The target is human Alsin (ALS2), with the sequence: GYIASLHELATTERRFYSKLSDIKSQILRPLLSLENLGTTTTVQLLQEVASRFSKLCYLIGQHGASLSSFLHGVKEARSLVILKHSSLFLDSYTEYCTSITNFLVMGGFQLLAKPAIDFLNKNQELLQDLSEVNDENTQLMEILNTLFFLPIRRLHNYAKVLLKLATCFEVASPEYQKLQDSSSCYECLALHLGRK

The starting antibody Fv, with its heavy chain (HC) and light chain (LC) each numbered sequentially, is: VH: EVQLVESGAEVKKPGSSVKVSCKASGGTFSDYAISWVRQAPGQGPEWMGGIIPIFDTAKYAPKFQGRVTITADDFAGTVYMELSSLRSEDTAMYYCARESYWGDYFDYWGKGTTVTVSS VL: QSVLTQPPSVSAAPGQKVTISCSGSSSNIGDNYVSWYQQLPGTAPKLLIYDNNWRPSGIPDRFSGSKSGTSATLGITGLQTGDEANYYCGTWDSSLSAGYVFGGGTKLTVL

All structures and binding outcomes here are computational predictions, with no experimental measurements behind them.

Round 1 makes HC D56G, T57E and K59E. Relative to the starting design, this variant is predicted to bind far worse. None of the three original CDR-H2 residues holds a steady contact with Alsin, and the variant cannot be placed reliably on the target, so there are no new contacts to read. The added negative charge or an altered loop shape may be responsible, but no single substitution can be blamed. The starting design stays.

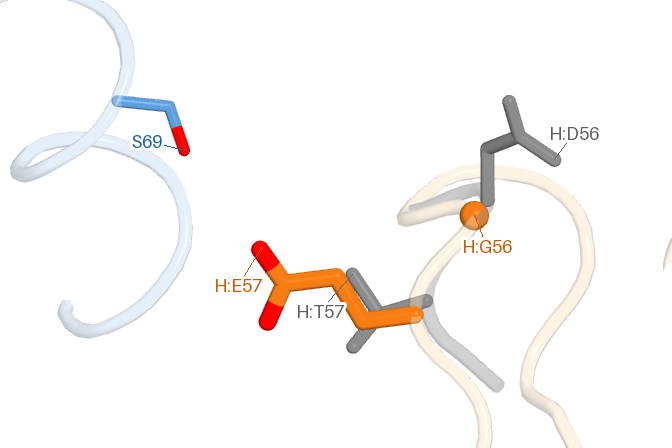
HC T57E and D56G near Alsin S69, with old side chains in gray, new ones in orange and target residues in blue. The close-ups each come from a single predicted structure, whose polar contacts are dashed; the text follows the consensus of the predictions, so the two can differ.

Round 2 changes both chains: HC S30R and G50R, with LC N53K and W54R. The predicted hold on the target is much tighter. In CDR-H1, HC S30 has no steady partner, whereas the longer arginine hydrogen-bonds to Alsin H85 and lies against L88. In CDR-L2, LC W54 only grazes Alsin L32 and L34, while its replacement packs against L32, presumably through arginine's aliphatic stem. HC R50 brushes Alsin Y58 and Q62, and LC K53 brushes Alsin S33, both from previously unengaged positions.

Elsewhere, HC D31 gains contact with Alsin L88, and framework residue HC D74 forms a salt bridge with Alsin K84. Longer reach at the edges of the site plausibly helps, although this round cannot divide the credit. All four substitutions carry forward.

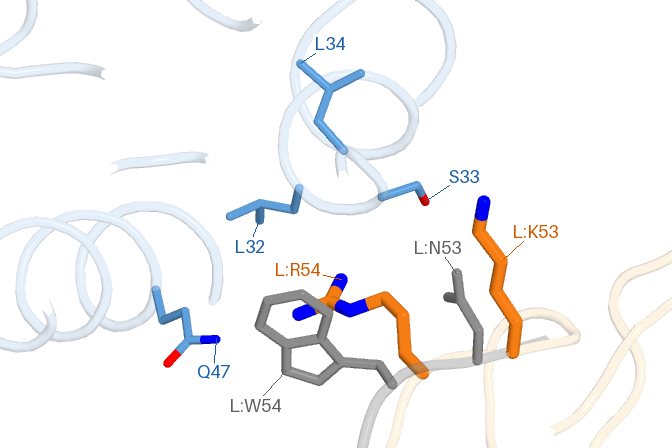
LC W54R and N53K with Alsin L32, S33, L34 and Q47.

In round 3, LC D31N is expected to leave complex formation unaffected. Neither the acid nor the amide at this CDR-L1 position engages Alsin steadily. A salt bridge appears between HC D104 and Alsin R29, while the one between HC D74 and Alsin K84 disappears, along with some CDR-H2 packing against Alsin Y58 and L59. These shifts may offset each other. The substitution is not kept.

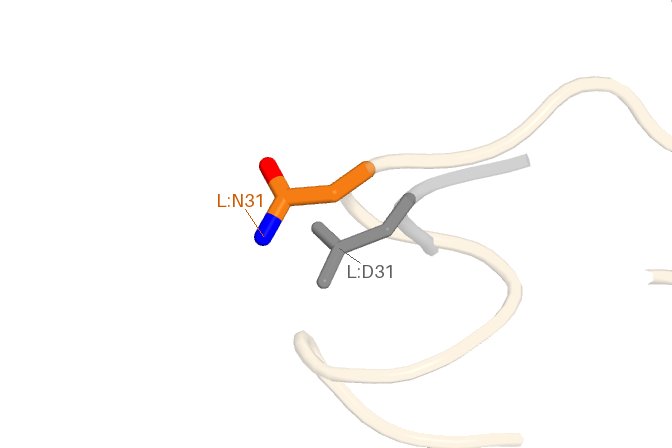
LC D31N, with no Alsin residue close enough to draw.

Round 4 pairs LC D31N with LC N32K. Relative to the best design so far, the variant is predicted to bind about the same. Both positions lack a lasting target contact before and after, which may be why a more positive loop makes little difference. HC F75 loses its packing against Alsin K84 and H85 at no evident net cost. The round 2 design stays.

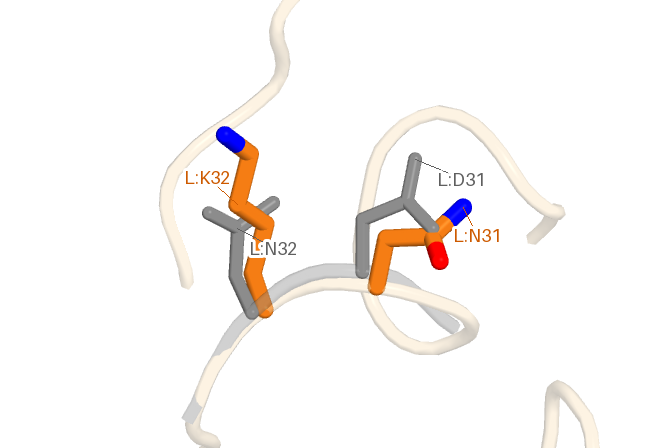
LC D31N and N32K, with no target residue within drawing range.

Round 5 introduces HC D31E, D56G and R98K, with LC N32K. The modelled effect is a slightly tighter hold. HC D31 already forms a salt bridge with Alsin K55 and touches L88. Glutamate keeps both interactions and also packs against K55, as its extra methylene might allow. The other three positions make no steady target contact in either form. Nearby, HC I54 picks up Alsin V81 and HC F55 lets go of Alsin L59. The glutamate offers the most direct explanation, but it is not tested alone. All four substitutions carry forward.

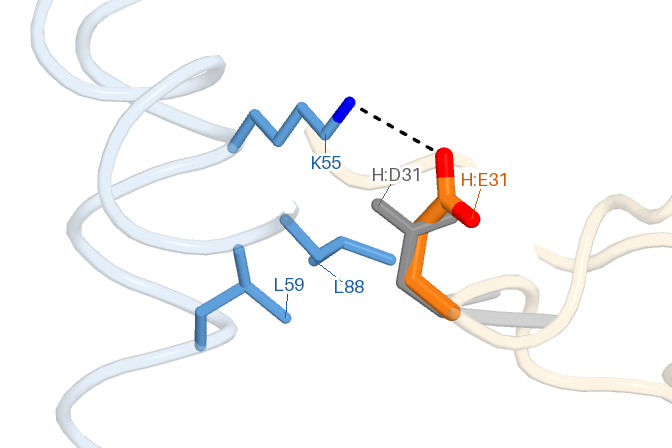
HC D31E with Alsin K55, L59 and L88.

In round 6, the combination of HC Y32W and T57S is predicted to disfavor complex formation. The tryptophan just reaches Alsin Y58, where the tyrosine has no steady contact, and HC position 57 remains unengaged. HC R30 loses both its hydrogen bond to Alsin H85 and its contact with L88, and HC E31 stops packing against Alsin K55. A salt bridge from HC D104 to Alsin R29 and packing of LC R54 against Alsin L32 and S33 apparently do not make up for the disturbed CDR-H1. Both substitutions are dropped.

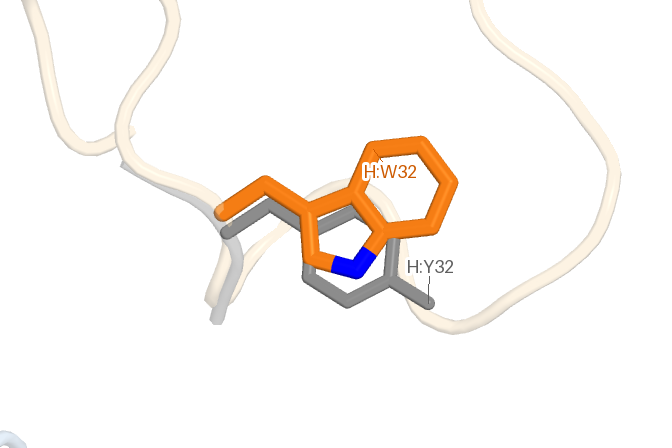
HC Y32W, with no Alsin residue near enough to show.

Round 7 makes HC E31W, I54L and Y101T. Compared with the best design so far, this variant is expected to bind far worse. All three original residues sit in the interface. HC E31 pairs with Alsin K55, and HC I54 rests against Alsin V81, H85 and L88. In CDR-H3, HC Y101 covers Alsin S54, K55 and Y58 and makes a backbone hydrogen bond to K24. The variant has no dependable bound structure. Removing a charge pair, reshaping a hydrophobic contact and shrinking an aromatic side chain could each hurt, and their effects cannot be separated. None is kept.

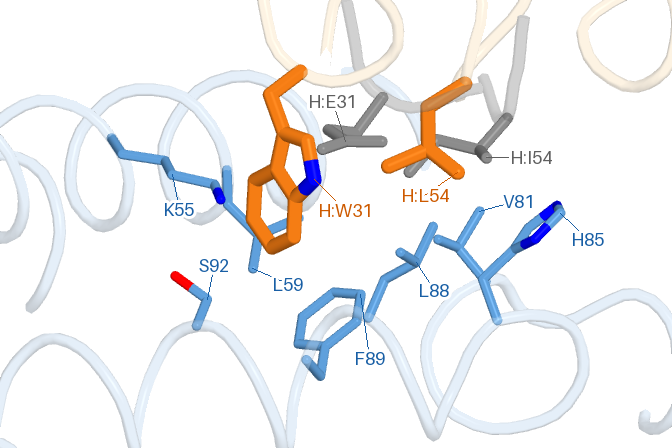
HC E31W and I54L with Alsin K55, L59, V81, H85, L88, F89 and S92.

In round 8, LC D31N with LC S35N makes no computed difference to complex formation. Neither CDR-L1 position has a steady partner on Alsin before or after. HC R30 adds packing against Alsin H85, and HC W102 adds a backbone hydrogen bond to Alsin R29, without a discernible benefit. The round 5 design stays.

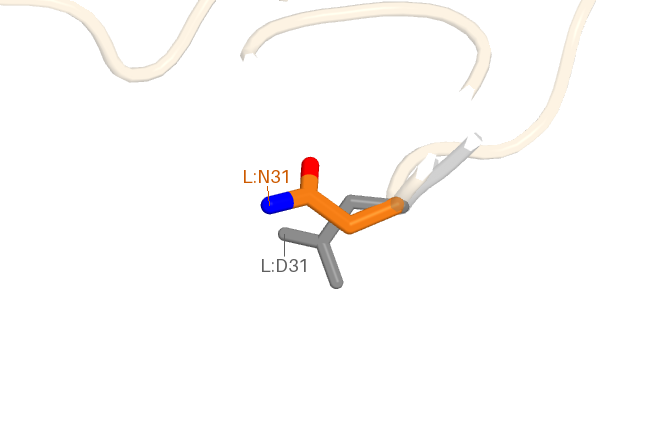
LC D31N, too far from the target for any Alsin residue to appear.

Round 9 combines the reversion HC K98R with LC D31N and S35N. The expected hold on the target is slightly tighter. None of these positions, including HC 98 at the base of CDR-H3, contacts Alsin steadily with either residue. The only gain is the backbone hydrogen bond from HC W102 to Alsin R29, which also appears in round 8, so the contacts do not explain the improvement. The arginine is all that distinguishes the two rounds, and any effect it has is presumably small and indirect. All three substitutions carry forward.

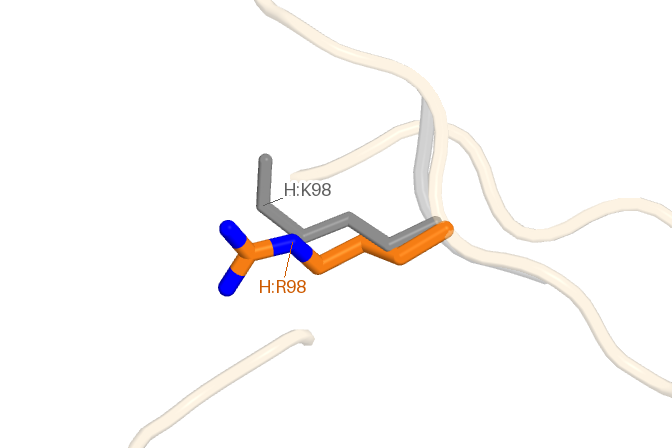
HC K98R, with no target residue close enough to draw.

In round 10, HC Y32W alone is predicted to leave complex formation unchanged. Neither ring settles against Alsin, and no other contacts shift. Tryptophan thus seems tolerated in this background, which cautions against blaming it alone for round 6. It is not kept.

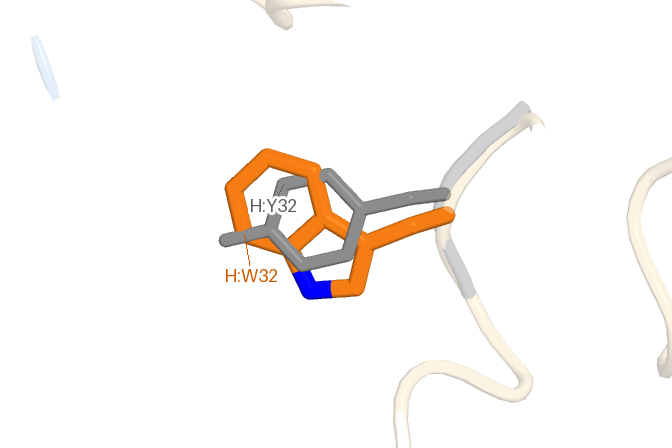
HC Y32W, with Alsin outside drawing range.

Round 11 makes HC R30L. Relative to the best design so far, this variant is predicted to bind worse. Arginine hydrogen-bonds to Alsin H85, whereas the shorter, nonpolar leucine only skims that residue. HC F75 also loses contact with Alsin H85, and HC W102 loses its backbone bond to Alsin R29. New contacts from HC E31 to Alsin L59 and from HC Y101 to Alsin S51 do not appear to compensate. As a lone substitution, this shows that the models prefer arginine to leucine here, probably for its reach and hydrogen bonding. HC R30 stays.

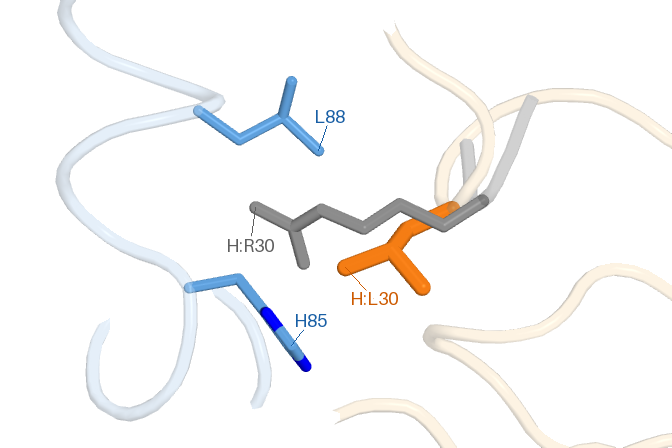
HC R30L with Alsin H85 and L88.

Round 12 brings together HC Y32W, R50G and R98K. The computed hold is neither tighter nor looser. None of the three positions has a steady target contact before or after, as HC R50 no longer shows the light touch seen in round 2. HC R30, A33 and F55 gain packing against Alsin H85, Y58 and L59, respectively, while HC W102 loses packing against Alsin K24. These rearrangements seem to have little net effect, and the set is dropped.

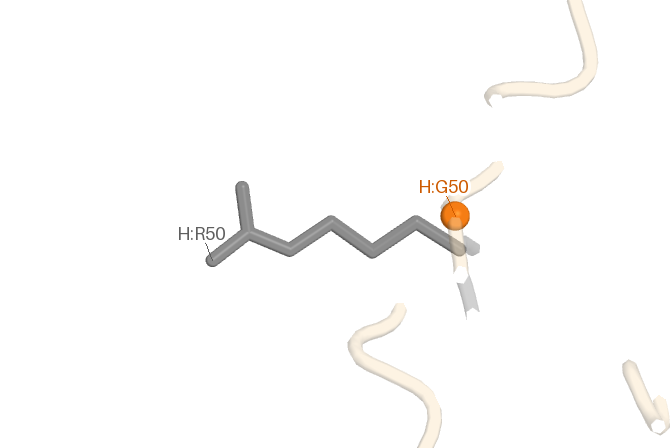
HC R50G, with no Alsin residue near enough to include.

In round 13, HC R50G with T57S has no predicted effect on complex formation. Both CDR-H2 positions remain without a steady partner, and the backbone bond between HC W102 and Alsin R29 is lost with no clear penalty. Together with round 12, this suggests that HC R50 is dispensable in this design. Neither substitution is kept.

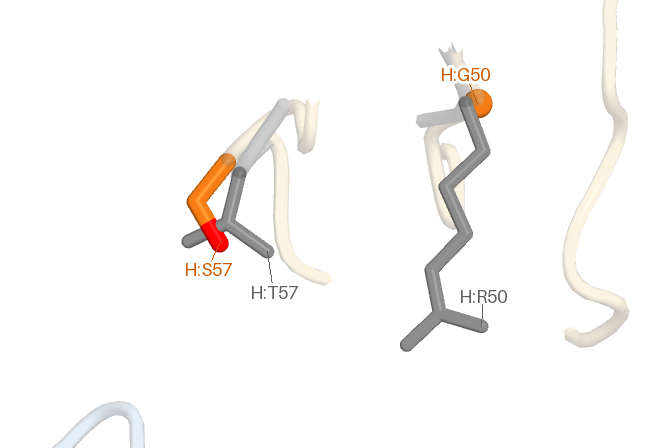
HC R50G and T57S, with no target residue in drawing range.

Round 14 makes the reversions HC R98K and LC N35S. Against the best design so far, the variant is expected to bind about the same. Neither position engages Alsin steadily in either form. HC A33 gains contact with Alsin Y58, and HC F55 with Alsin L59 and F89, while HC W102 loses its packing against Alsin K24 and its backbone bond to R29. Any preference for arginine at HC 98 therefore looks marginal. The reversions are not kept.

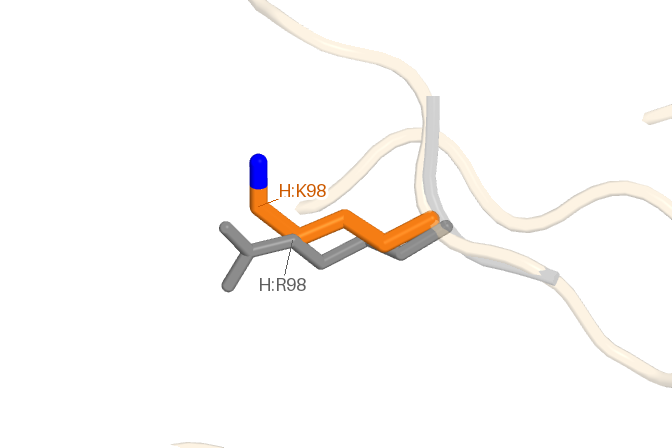
HC R98K, with no Alsin residue close enough to show.

The best design overall comes from round 9 and is predicted to bind far better than the start, with a confidently modelled interface. It carries HC S30R, D31E, G50R and D56G, and LC D31N, N32K, S35N, N53K and W54R.

Its sequence is: VH: EVQLVESGAEVKKPGSSVKVSCKASGGTFREYAISWVRQAPGQGPEWMGRIIPIFGTAKYAPKFQGRVTITADDFAGTVYMELSSLRSEDTAMYYCARESYWGDYFDYWGKGTTVTVSS VL: QSVLTQPPSVSAAPGQKVTISCSGSSSNIGNKYVNWYQQLPGTAPKLLIYDNKRRPSGIPDRFSGSKSGTSATLGITGLQTGDEANYYCGTWDSSLSAGYVFGGGTKLTVL

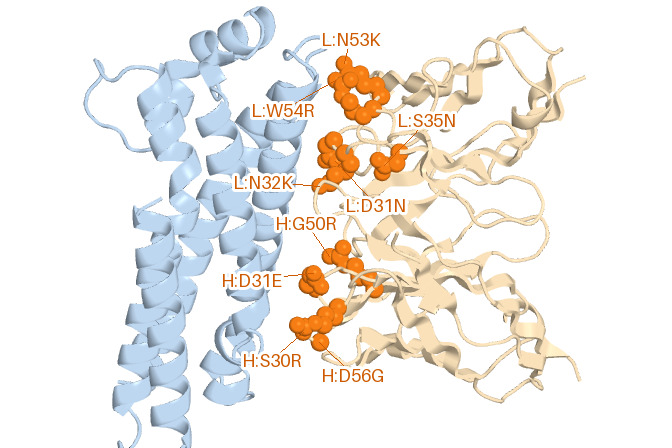
The whole final complex, with Alsin in pale blue, the binder in pale orange and side chains that differ from the start as orange spheres.

The predictions favor a binder that lays aromatic and aliphatic side chains across Alsin's helices. HC W102 covers Alsin K24, L28, R29, L32 and A50, HC Y101 covers Alsin S54, K55 and Y58, and both make backbone hydrogen bonds to Alsin K24. HC I52, I54, F55 and F75 extend this surface over Alsin Q62, H63, V81, K84 and H85, while LC Y33 lies against Alsin R29. Acidic residues meet the target's positive charges, with HC E31, HC D74 and LC D51 pairing with Alsin K55, K84 and R29, respectively. Most of these roles rest on modelled contacts rather than individual substitutions.

The clearest single preference is for a long hydrogen-bond donor, arginine, at HC 30 facing Alsin H85. Arginine at LC 54 and glutamate at HC 31 belong to favorable sets but are not isolated. The predictions argue against leucine at HC 30, against replacing HC E31, I54 and Y101 together, and against the CDR-H2 set that puts glutamates at HC 57 and 59. Pairing HC Y32W with T57S is also unfavorable, although each is tolerated in another context. The substitutions tried at LC 31, 32 and 35 and at HC 50 and 98 appear to change predicted binding little.